# Substitutions in a nanobody designed against a NIPSNAP domain-containing protein

Target, a NIPSNAP domain-containing protein from Micrococcales (possibly one domain of it): MIVEMTRFRVRPGAEERAAEWMNFLRSNPEAFRETLEPEQMYVETIFSEVLDSVMYLYWYSVQGEGRRSVLESEHWLDAKHLEFWRECIDPEFPPQELTPQVHMAPERVEAAMRPRG

Starting nanobody, numbered sequentially: QVQLVESGGGLVQAGGSLRLSCAASGFTETIYYMAWFRRAPGKEREFVAAIIWPSGRTFYTDSVKGRFTISRDHAKNTVSLQMNSLRPEDTAVYYCAASESILKRFLESFFDYWGQGTRVTVSA

Here is the predicted structure of the unmutated complex.
């Protein structure tokens, strides 16, 4: 099980577009879930903050370590997701990967985070 | 703004080995993951292997898993593809690609930068 968190900076002036992006994801929950299974993505949470008038987005994820299927075609939600990414995420700011220190869940929850099989 | 240059292609007999290298230059600090794709004659470009630049986590298409190894060298800003137990069907032009996005969709449209390719020919 892999736990990750990465911070990205939103382009100056793209804050409203980023809000539209988050709204888009929230408004398409079933399509969003469809994109998680091929990646063995058990949890994906996007956080935002404004710090010193700069907007940041944080991707938190819990992923499987098992075999992954290579996608045969582009999912329509992922195409739109990438469009928003390119519009909103500042390409001049390197991604900042945070180091996991402690991650814990009850055994029942951890058992559900594995390939069906 | 990022430039990728592949090297190491050539002719090799089936069962042999070859190591490809991809040098990245320019503003490379924002690259999130890098990958190798290949295009066989008359076919579309297909995903081969990827590596997450910060963490080193790797991904492989099924047909190369166990035979190919992708690796990185942060100091040299390079990604390598060690290809062992080569087969004639591995014959292709191999392309290095890089993405700034966290979306790990190993499809062509998700990569921002591409090299010009290096040819690998595997003879029977």
């Amino acid at each position: 099980m892999i736990v990750e968190m990465t911070r990205f900076r939103v382009r100056p002036g793209a804050e409203e577009r980023a809000a539209e992006w988050m709204n888009f994801l929230r408004s398409n929950p079933e399509a969003f879930r469809e994109t998680l299974e091929p990646e063995q993505m058990y949890v994906e949470t996007i956080f935002s903050e404004v710090l010193d008038s700069v907007m940041y987005l944080y991707w938190y994820s819990v992923q499987g370590e098992g075999r992954r299927s290579v996608l045969e075609s582009e999912h329509w939600l992922d195409a739109k997701h990438l469009e928003f990414w390119r519009e909103c995420i500042d390409p001049e700011f390197p991604p900042q990967e945070l180091t996991p220190q402690v991650h814990m869940a009850p055994e029942r929850v951890e058992a559900a985070m594995r390939p069906r099989g | 703004q990022v430039q990728l240059v592949e090297s190491g292609g050539g002719l090799v007999q089936a069962g042999g080995s070859l190591r490809l290298s991809c040098a990245a230059s320019g503003f490379t600090e924002t690259i999130y993951y890098m990958a190798w794709f290949r295009r066989a004659p008359g076919k579309e470009r297909e995903f081969v292997a990827a590596i997450i630049w910060p963490s080193g986590r790797t991904f492989y298409t099924d047909s190369v898993k166990g035979r190919f190894t992708i690796s990185r060298d942060h100091a040299k800003n390079t990604v390598s593809l060690q290809m062992n137990s080569l087969r004639p069907e591995d014959t292709a032009v191999y392309y290095c690609a890089a993405s700034e996005s966290i979306l790990k969709r190993f499809l062509e449209s998700f990569f921002d930068y591409w090299g010009q390719g290096t040819r690998v020919t595997v003879s029977a």

All structures and effects on binding came from computational prediction, not from experiment.

## Candidate 1

Combining p.Thr30Leu (CDR1) with p.Lys104Arg and p.Leu107Arg (CDR3) made the nanobody less likely to bind, by the model. Thr30 had hydrogen-bonded to the target's Pro91 backbone, Lys104 had paired with target Glu4, and Leu107 had rested against target Leu71 and Glu74. Leucine lacks threonine's hydroxyl, but with no reliable new pose the cause stayed unclear. The starting design remained the incumbent.

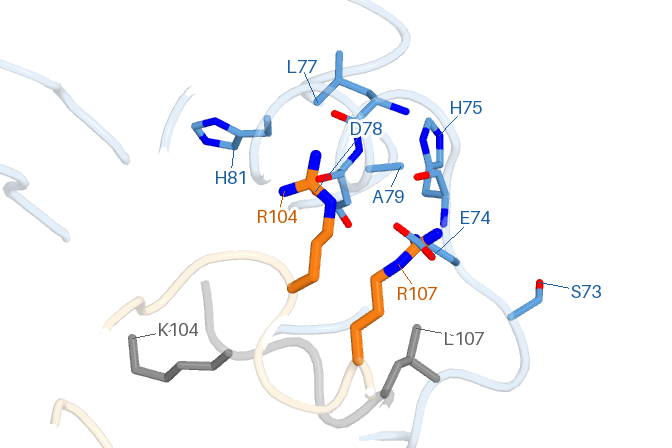
p.Leu107Arg and p.Lys104Arg overlaid on the earlier pose near target Glu74 and Asp78, with old side chains gray, new ones orange and target residues blue. In every panel, a dashed line is a polar contact in that particular model; a bond that most other predictions lack is treated as absent in the text.

## Candidate 2

With p.Pro54Ser in CDR2, the model judged binding more likely, and this candidate became the incumbent. Proline had only lain against target Glu97, whereas serine hydrogen-bonded to it. That bond, or release from proline's rigid backbone, may have outweighed a lost contact between binder Phe110 and target Glu74.

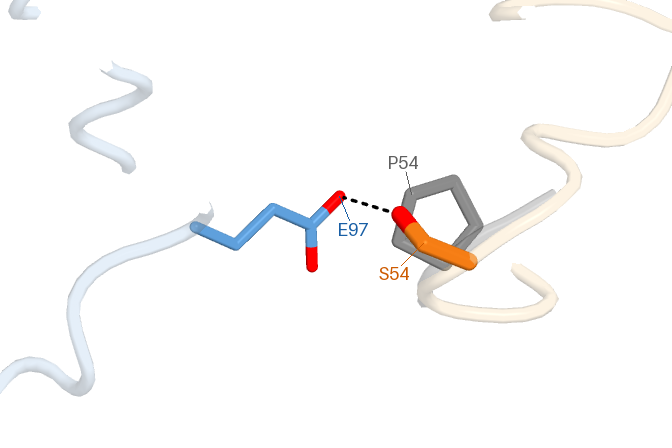
p.Pro54Ser beside target Glu97.

## Candidate 3

The CDR3 substitution p.Leu107Val left the predicted likelihood of binding about the same and was not kept. Valine met target Glu72 and Ser73 instead of Glu74, suggesting that this loop accommodated either aliphatic side chain.

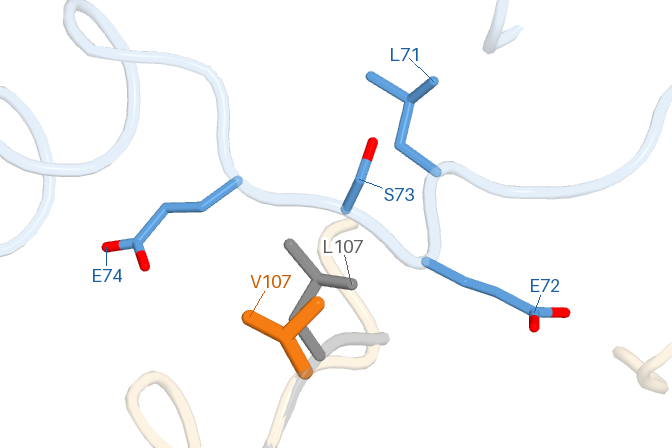
p.Leu107Val beside target Leu71 to Glu74.

## Candidate 4

A candidate carrying p.Ile102Pro, p.Lys104Arg and p.Phe111Leu, all in CDR3, was far less likely to bind, by the model. Proline kept isoleucine's contacts with target Phe8 and Trp85 but lost Trp59. Arg104 traded lysine's hydrogen bonds to target Glu39 and Gln63 for a salt bridge with Glu4, and Leu111 lost a faint contact with target Arg86. Poorer filling of the aromatic patch was one plausible cause.

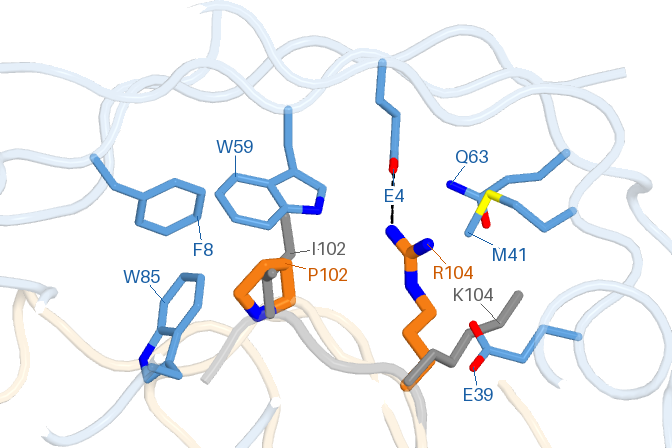
p.Lys104Arg and p.Ile102Pro with target Glu4, Phe8, Trp59 and Trp85.

## Candidate 5

On its own, p.Phe111Arg made predicted binding far less likely. Phe111 had only grazed target Arg86, and the variant could not be placed reliably, so contacts did not explain the drop. Repulsion between the arginines or altered CDR3 shape was possible.

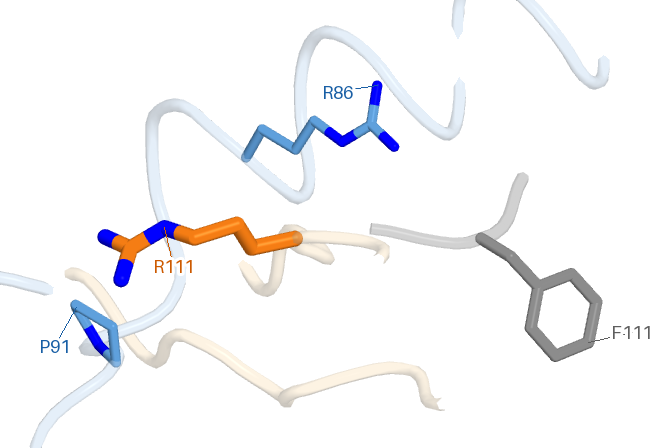
p.Phe111Arg overlaid on the earlier pose near target Arg86 and Pro91.

## Candidate 6

After p.Ser101Gly, p.Ser109Tyr and p.Phe111His in CDR3, the model found binding far less likely. In the incumbent, Ser101 lay against target Trp85, while target Arg86 hydrogen-bonded to the binder's Ser109 backbone and brushed its Phe111. No dependable pose emerged; added flexibility and bulk may have distorted the loop.

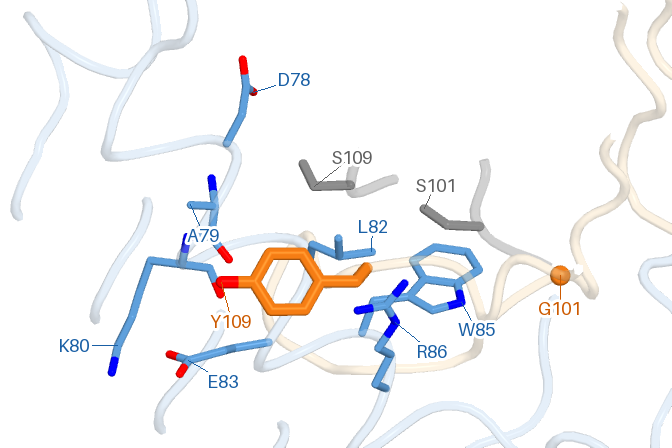
p.Ser109Tyr and p.Ser101Gly overlaid on the earlier pose near target Leu82, Trp85 and Arg86.

## Candidate 7

Together, p.Arg57Phe (CDR2), p.Phe106Val and p.Asp112Gln (CDR3) gave a nanobody far less likely to bind, by the model. Arg57 and Asp112 had formed salt bridges with target Glu4 and Arg86, respectively, and Phe106 had contacted target Val70. The new pose was uncertain, but removing two complementary charges and an aromatic ring could each have contributed.

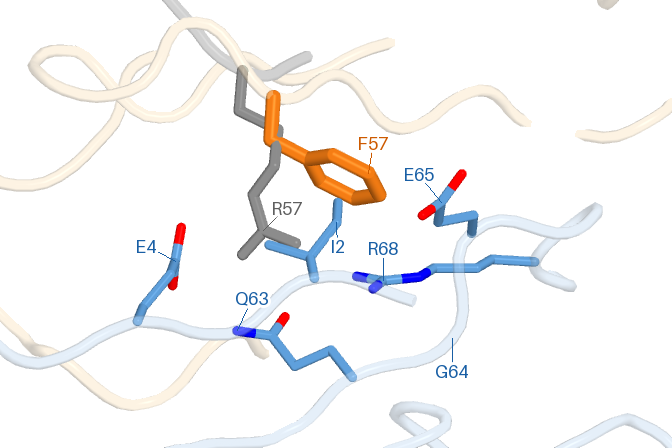
p.Arg57Phe with target Ile2, Glu4 and Gln63.

## Candidate 8

The single substitution p.Ile102Val rendered binding far less likely in the model. Ile102 had nestled against target Phe8, Trp59 and Trp85, whereas the variant, one carbon smaller, had no reliable placement. This aromatic patch appeared to demand a close hydrophobic fit.

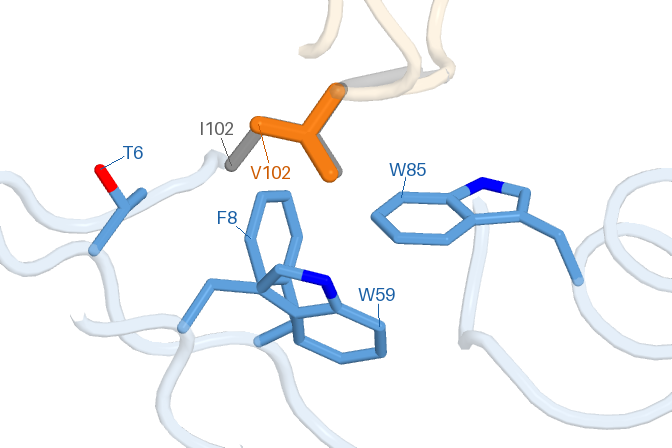
p.Ile102Val with target Phe8, Trp59 and Trp85.

## Candidate 9

With p.Thr30Val and p.Tyr32Arg in CDR1 and p.Leu107Lys in CDR3, predicted binding was less likely. Arg32 and Lys107 gained salt bridges to target Glu97 and Glu74, respectively. However, Val30 lost the hydrogen bond to target Pro91, Arg32 lost tyrosine's contact with target Phe8, and binder Lys104 lost its hydrogen bonds. The new charge pairs apparently could not compensate.

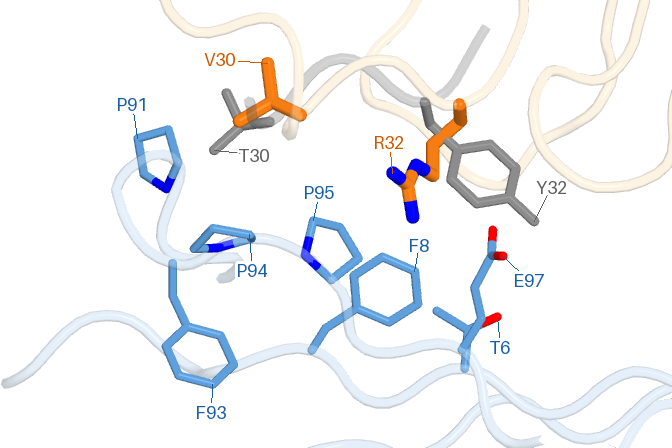
p.Tyr32Arg and p.Thr30Val with target Phe8, Pro91, Pro95 and Glu97.

## Candidate 10

Introducing p.Ser55Lys (CDR2), p.Lys104Tyr and p.Arg105Leu (CDR3) made binding far less likely, by the model. Ser55 had scarcely reached the target, but Lys104 had hydrogen-bonded to target Glu39 and Gln63, and Arg105 had paired with target Glu39 and Asp78. The pose was unresolved; losing two positive charges beside these acids was a plausible cause.

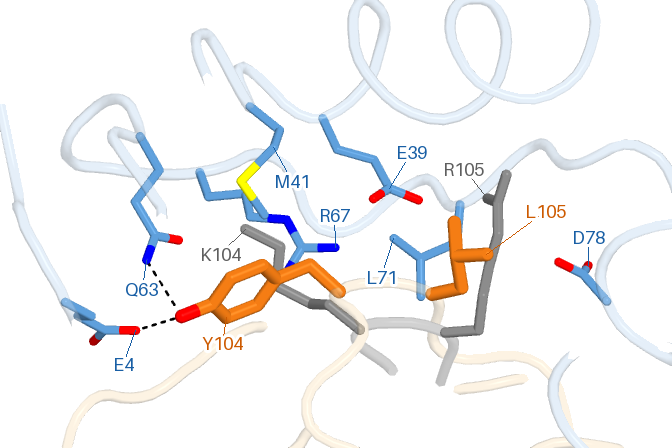
p.Arg105Leu and p.Lys104Tyr with target Glu39, Gln63 and Asp78.

## Candidate 11

The combination of p.Ser54Tyr (CDR2), p.Glu100Leu and p.Lys104Arg (CDR3) was more likely to bind, by the model, and became the incumbent. Tyr54 exchanged the hydrogen bond to target Glu97 for packing against Pro95, so that bond seemed dispensable. Leu100, like glutamate, only skimmed target Trp85 and Pro91, though it may have suited these nonpolar neighbors better. Arg104 kept the bond to target Gln63 but not Glu39. No single substitution could be credited.

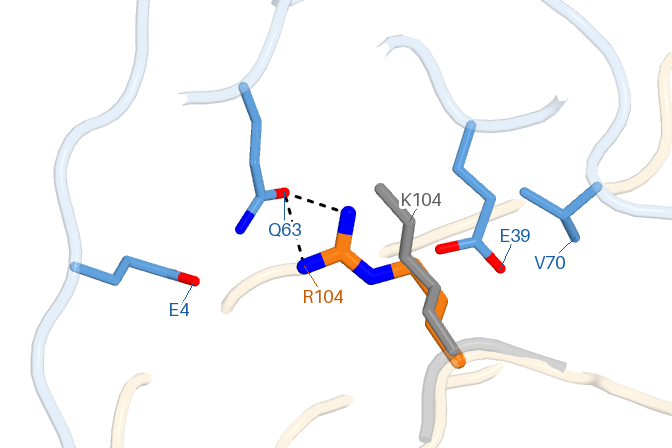
p.Lys104Arg with target Glu4, Glu39 and Gln63.

## Candidate 12

Applied to the new incumbent, p.Leu107Val left modelled binding about as likely as before and was not retained. Valine kept the contact with target Glu72 and swapped Glu74 for Ser73, again an apparently even exchange.

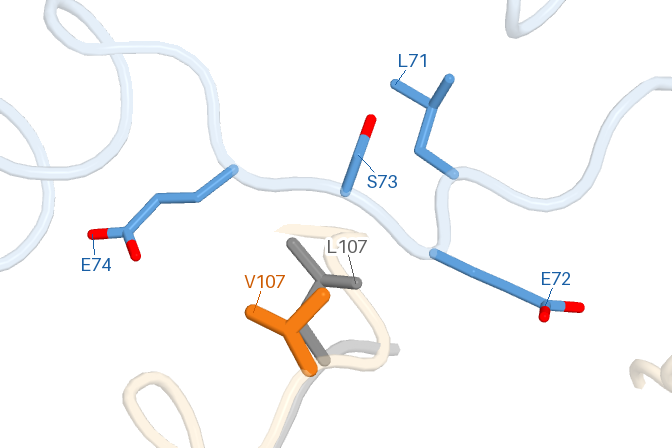
p.Leu107Val with target Glu72, Ser73 and Glu74.

## Candidate 13

Given p.Arg105Asn, p.Phe110Asp and p.Phe111Asp in CDR3, the model rated binding far less likely. Arg105 had formed salt bridges with target Glu39, Glu72 and Asp78, and Phe110 had lain across target Glu74, Asp78 and Leu82. No trustworthy pose resulted, but this acidic surface probably disfavored a more negative, less aromatic loop.

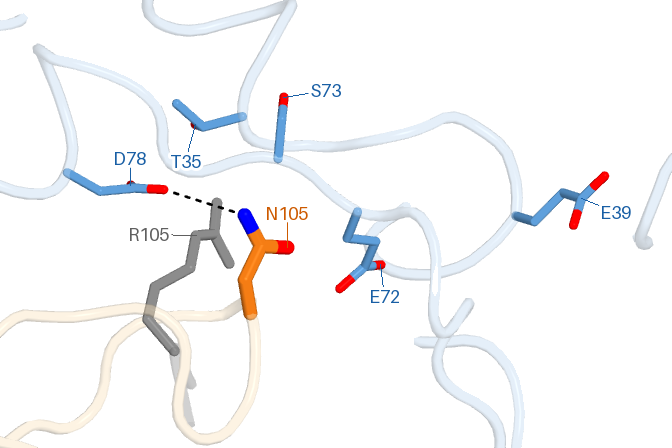
p.Arg105Asn with target Glu39, Glu72 and Asp78.

## Candidate 14

With p.Tyr54Gly and p.Arg57His in CDR2 and p.Phe110Tyr in CDR3, the nanobody was more likely to bind, by the model, and replaced the incumbent. Tyr110 preserved the ring's packing and added hydrogen bonds to target Glu74 and the backbones of Asp78 and Ala79. His57 stayed against target Ile2, replaced the Glu4 salt bridge with a hydrogen bond and lost Gln63, while Gly54 gave up target Pro95. The new hydroxyl offered an attractive explanation, although it was not tested alone.

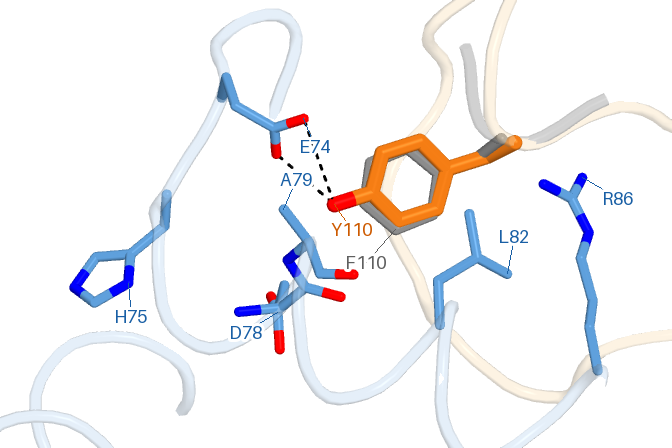
p.Phe110Tyr with target Glu74, Asp78, Ala79 and Leu82.

## Candidate 15

The substitutions p.Tyr32Trp, p.Phe59Tyr and p.Leu107Pro, one per CDR, made predicted binding far less likely. Tyr32 had contacted target Phe8 and Pro95, Phe59 had brushed target Arg68, and Leu107 had lined target Glu72 to Glu74. The variant's placement was uncertain; proline may have strained CDR3, or tryptophan crowded its site.

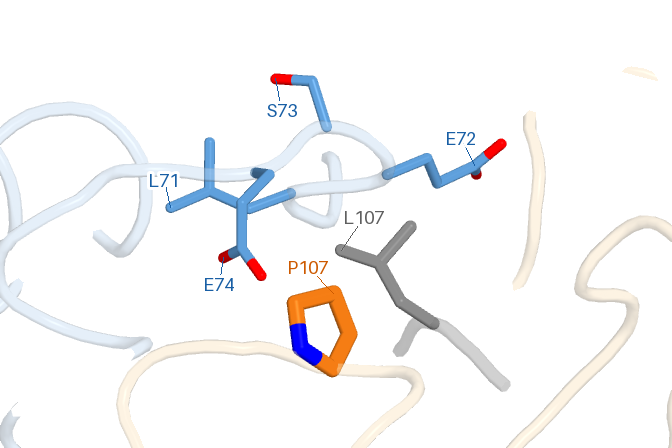
p.Leu107Pro overlaid on the earlier pose near target Leu71 to Glu74.

## Candidate 16

Carrying only p.Phe106Leu, this candidate was far less likely to bind, by the model. Phe106 had pressed against target Val70 and shared a backbone hydrogen bond with target Leu71; leucine held no stable contact. The ring probably helped position this stretch of CDR3 for backbone pairing.

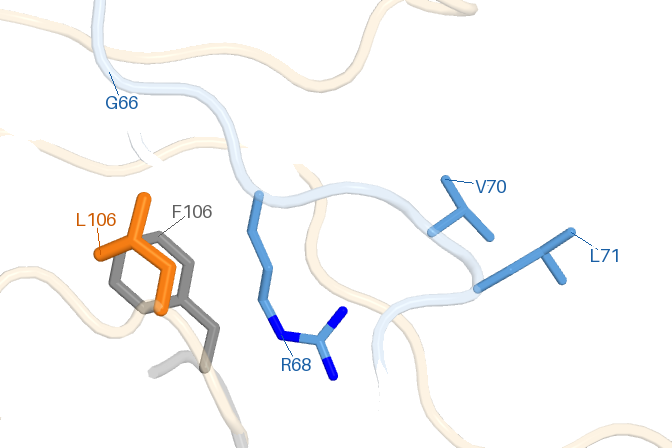
p.Phe106Leu with target Val70 and Leu71.

## Candidate 17

When p.Gly54Pro, p.Leu100Asp and p.Leu103Trp were combined, modelled binding became far less likely. Binder positions 54 and 100 remained marginal contacts, while Trp103 in CDR3 kept target His81 and traded Leu82 for Trp59. Its bulk may have fitted poorly, though the restored proline, disfavored relative to serine in candidate 2, could also have mattered.

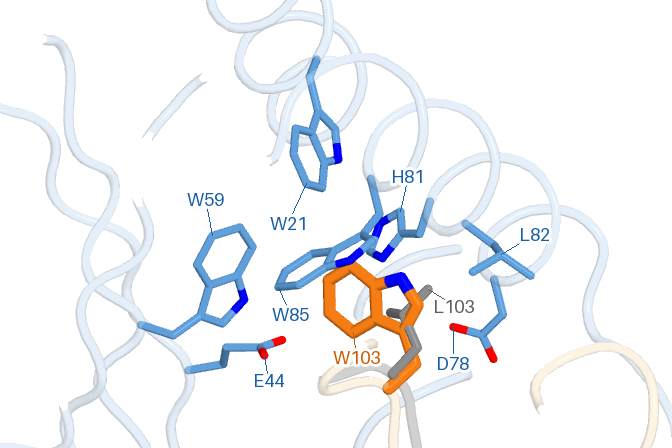
p.Leu103Trp with target Trp59, His81 and Leu82.

## Candidate 18

For p.Glu29Ile (CDR1) with p.Leu103Gln and p.Arg105His (CDR3), the model deemed binding far less likely. Ile29 still met target Pro94, but Gln103 lost most of leucine's packing against target His81 and Leu82. His105 hydrogen-bonded to target Glu39 and Asp78 without arginine's salt bridge. These losses may have outweighed binder Arg104's new salt bridges to target Glu44 and Asp78.

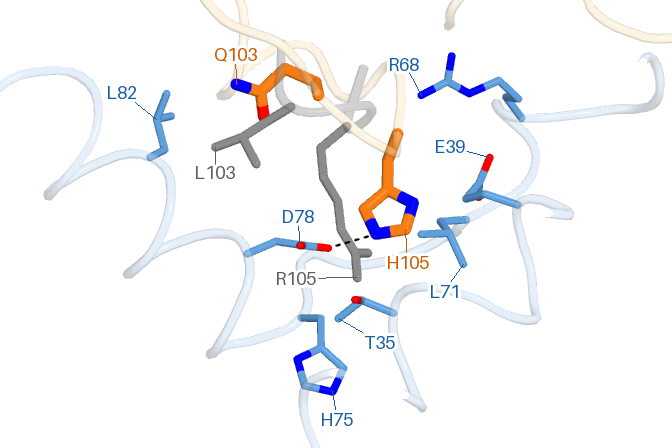
p.Arg105His and p.Leu103Gln with target Glu39, Asp78 and Leu82.

## Final design and target preferences

Candidate 14 was the best overall and far more likely to bind than the start, by the model, although its predicted interface was only moderately confident. Its net substitutions were p.Pro54Gly, p.Arg57His, p.Glu100Leu, p.Lys104Arg and p.Phe110Tyr.

Final nanobody: QVQLVESGGGLVQAGGSLRLSCAASGFTETIYYMAWFRRAPGKEREFVAAIIWGSGHTFYTDSVKGRFTISRDHAKNTVSLQMNSLRPEDTAVYYCAASLSILRRFLESYFDYWGQGTRVTVSA

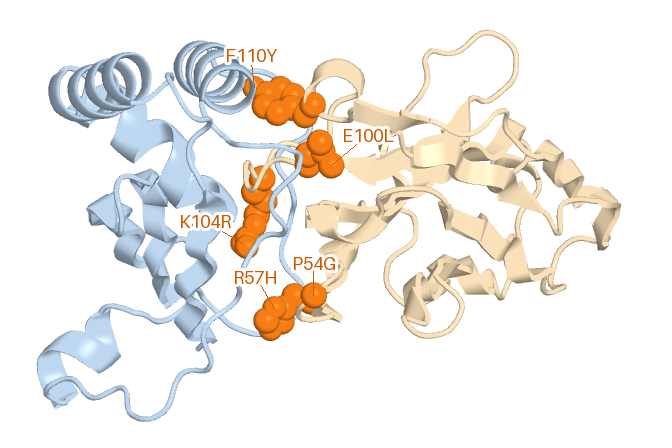
The final complex, with the target pale blue, the binder pale orange and side chains differing from the start as orange spheres.

The predictions favored an interface carried by CDR3. Single substitutions supported isoleucine at binder position 102 against target Phe8, Trp59 and Trp85, phenylalanine at 106 against target Val70, and phenylalanine over arginine at 111. Combined substitutions suggested leucine at 103, lysine or arginine at 104, arginine at 105 facing target Asp78, and tyrosine at 110 for both packing and hydrogen bonds. Elsewhere in the binder, the favored designs had Thr30, Tyr32, a residue other than proline at 54, and a hydrogen-bond donor at 57 facing target Glu4. Position 107 tolerated leucine or valine.

The predictions argued against trimming the hydrophobic side chains at 102 and 106, putting proline into CDR3, removing its positive charges beside the target's acids, or sacrificing existing packing for extra salt bridges.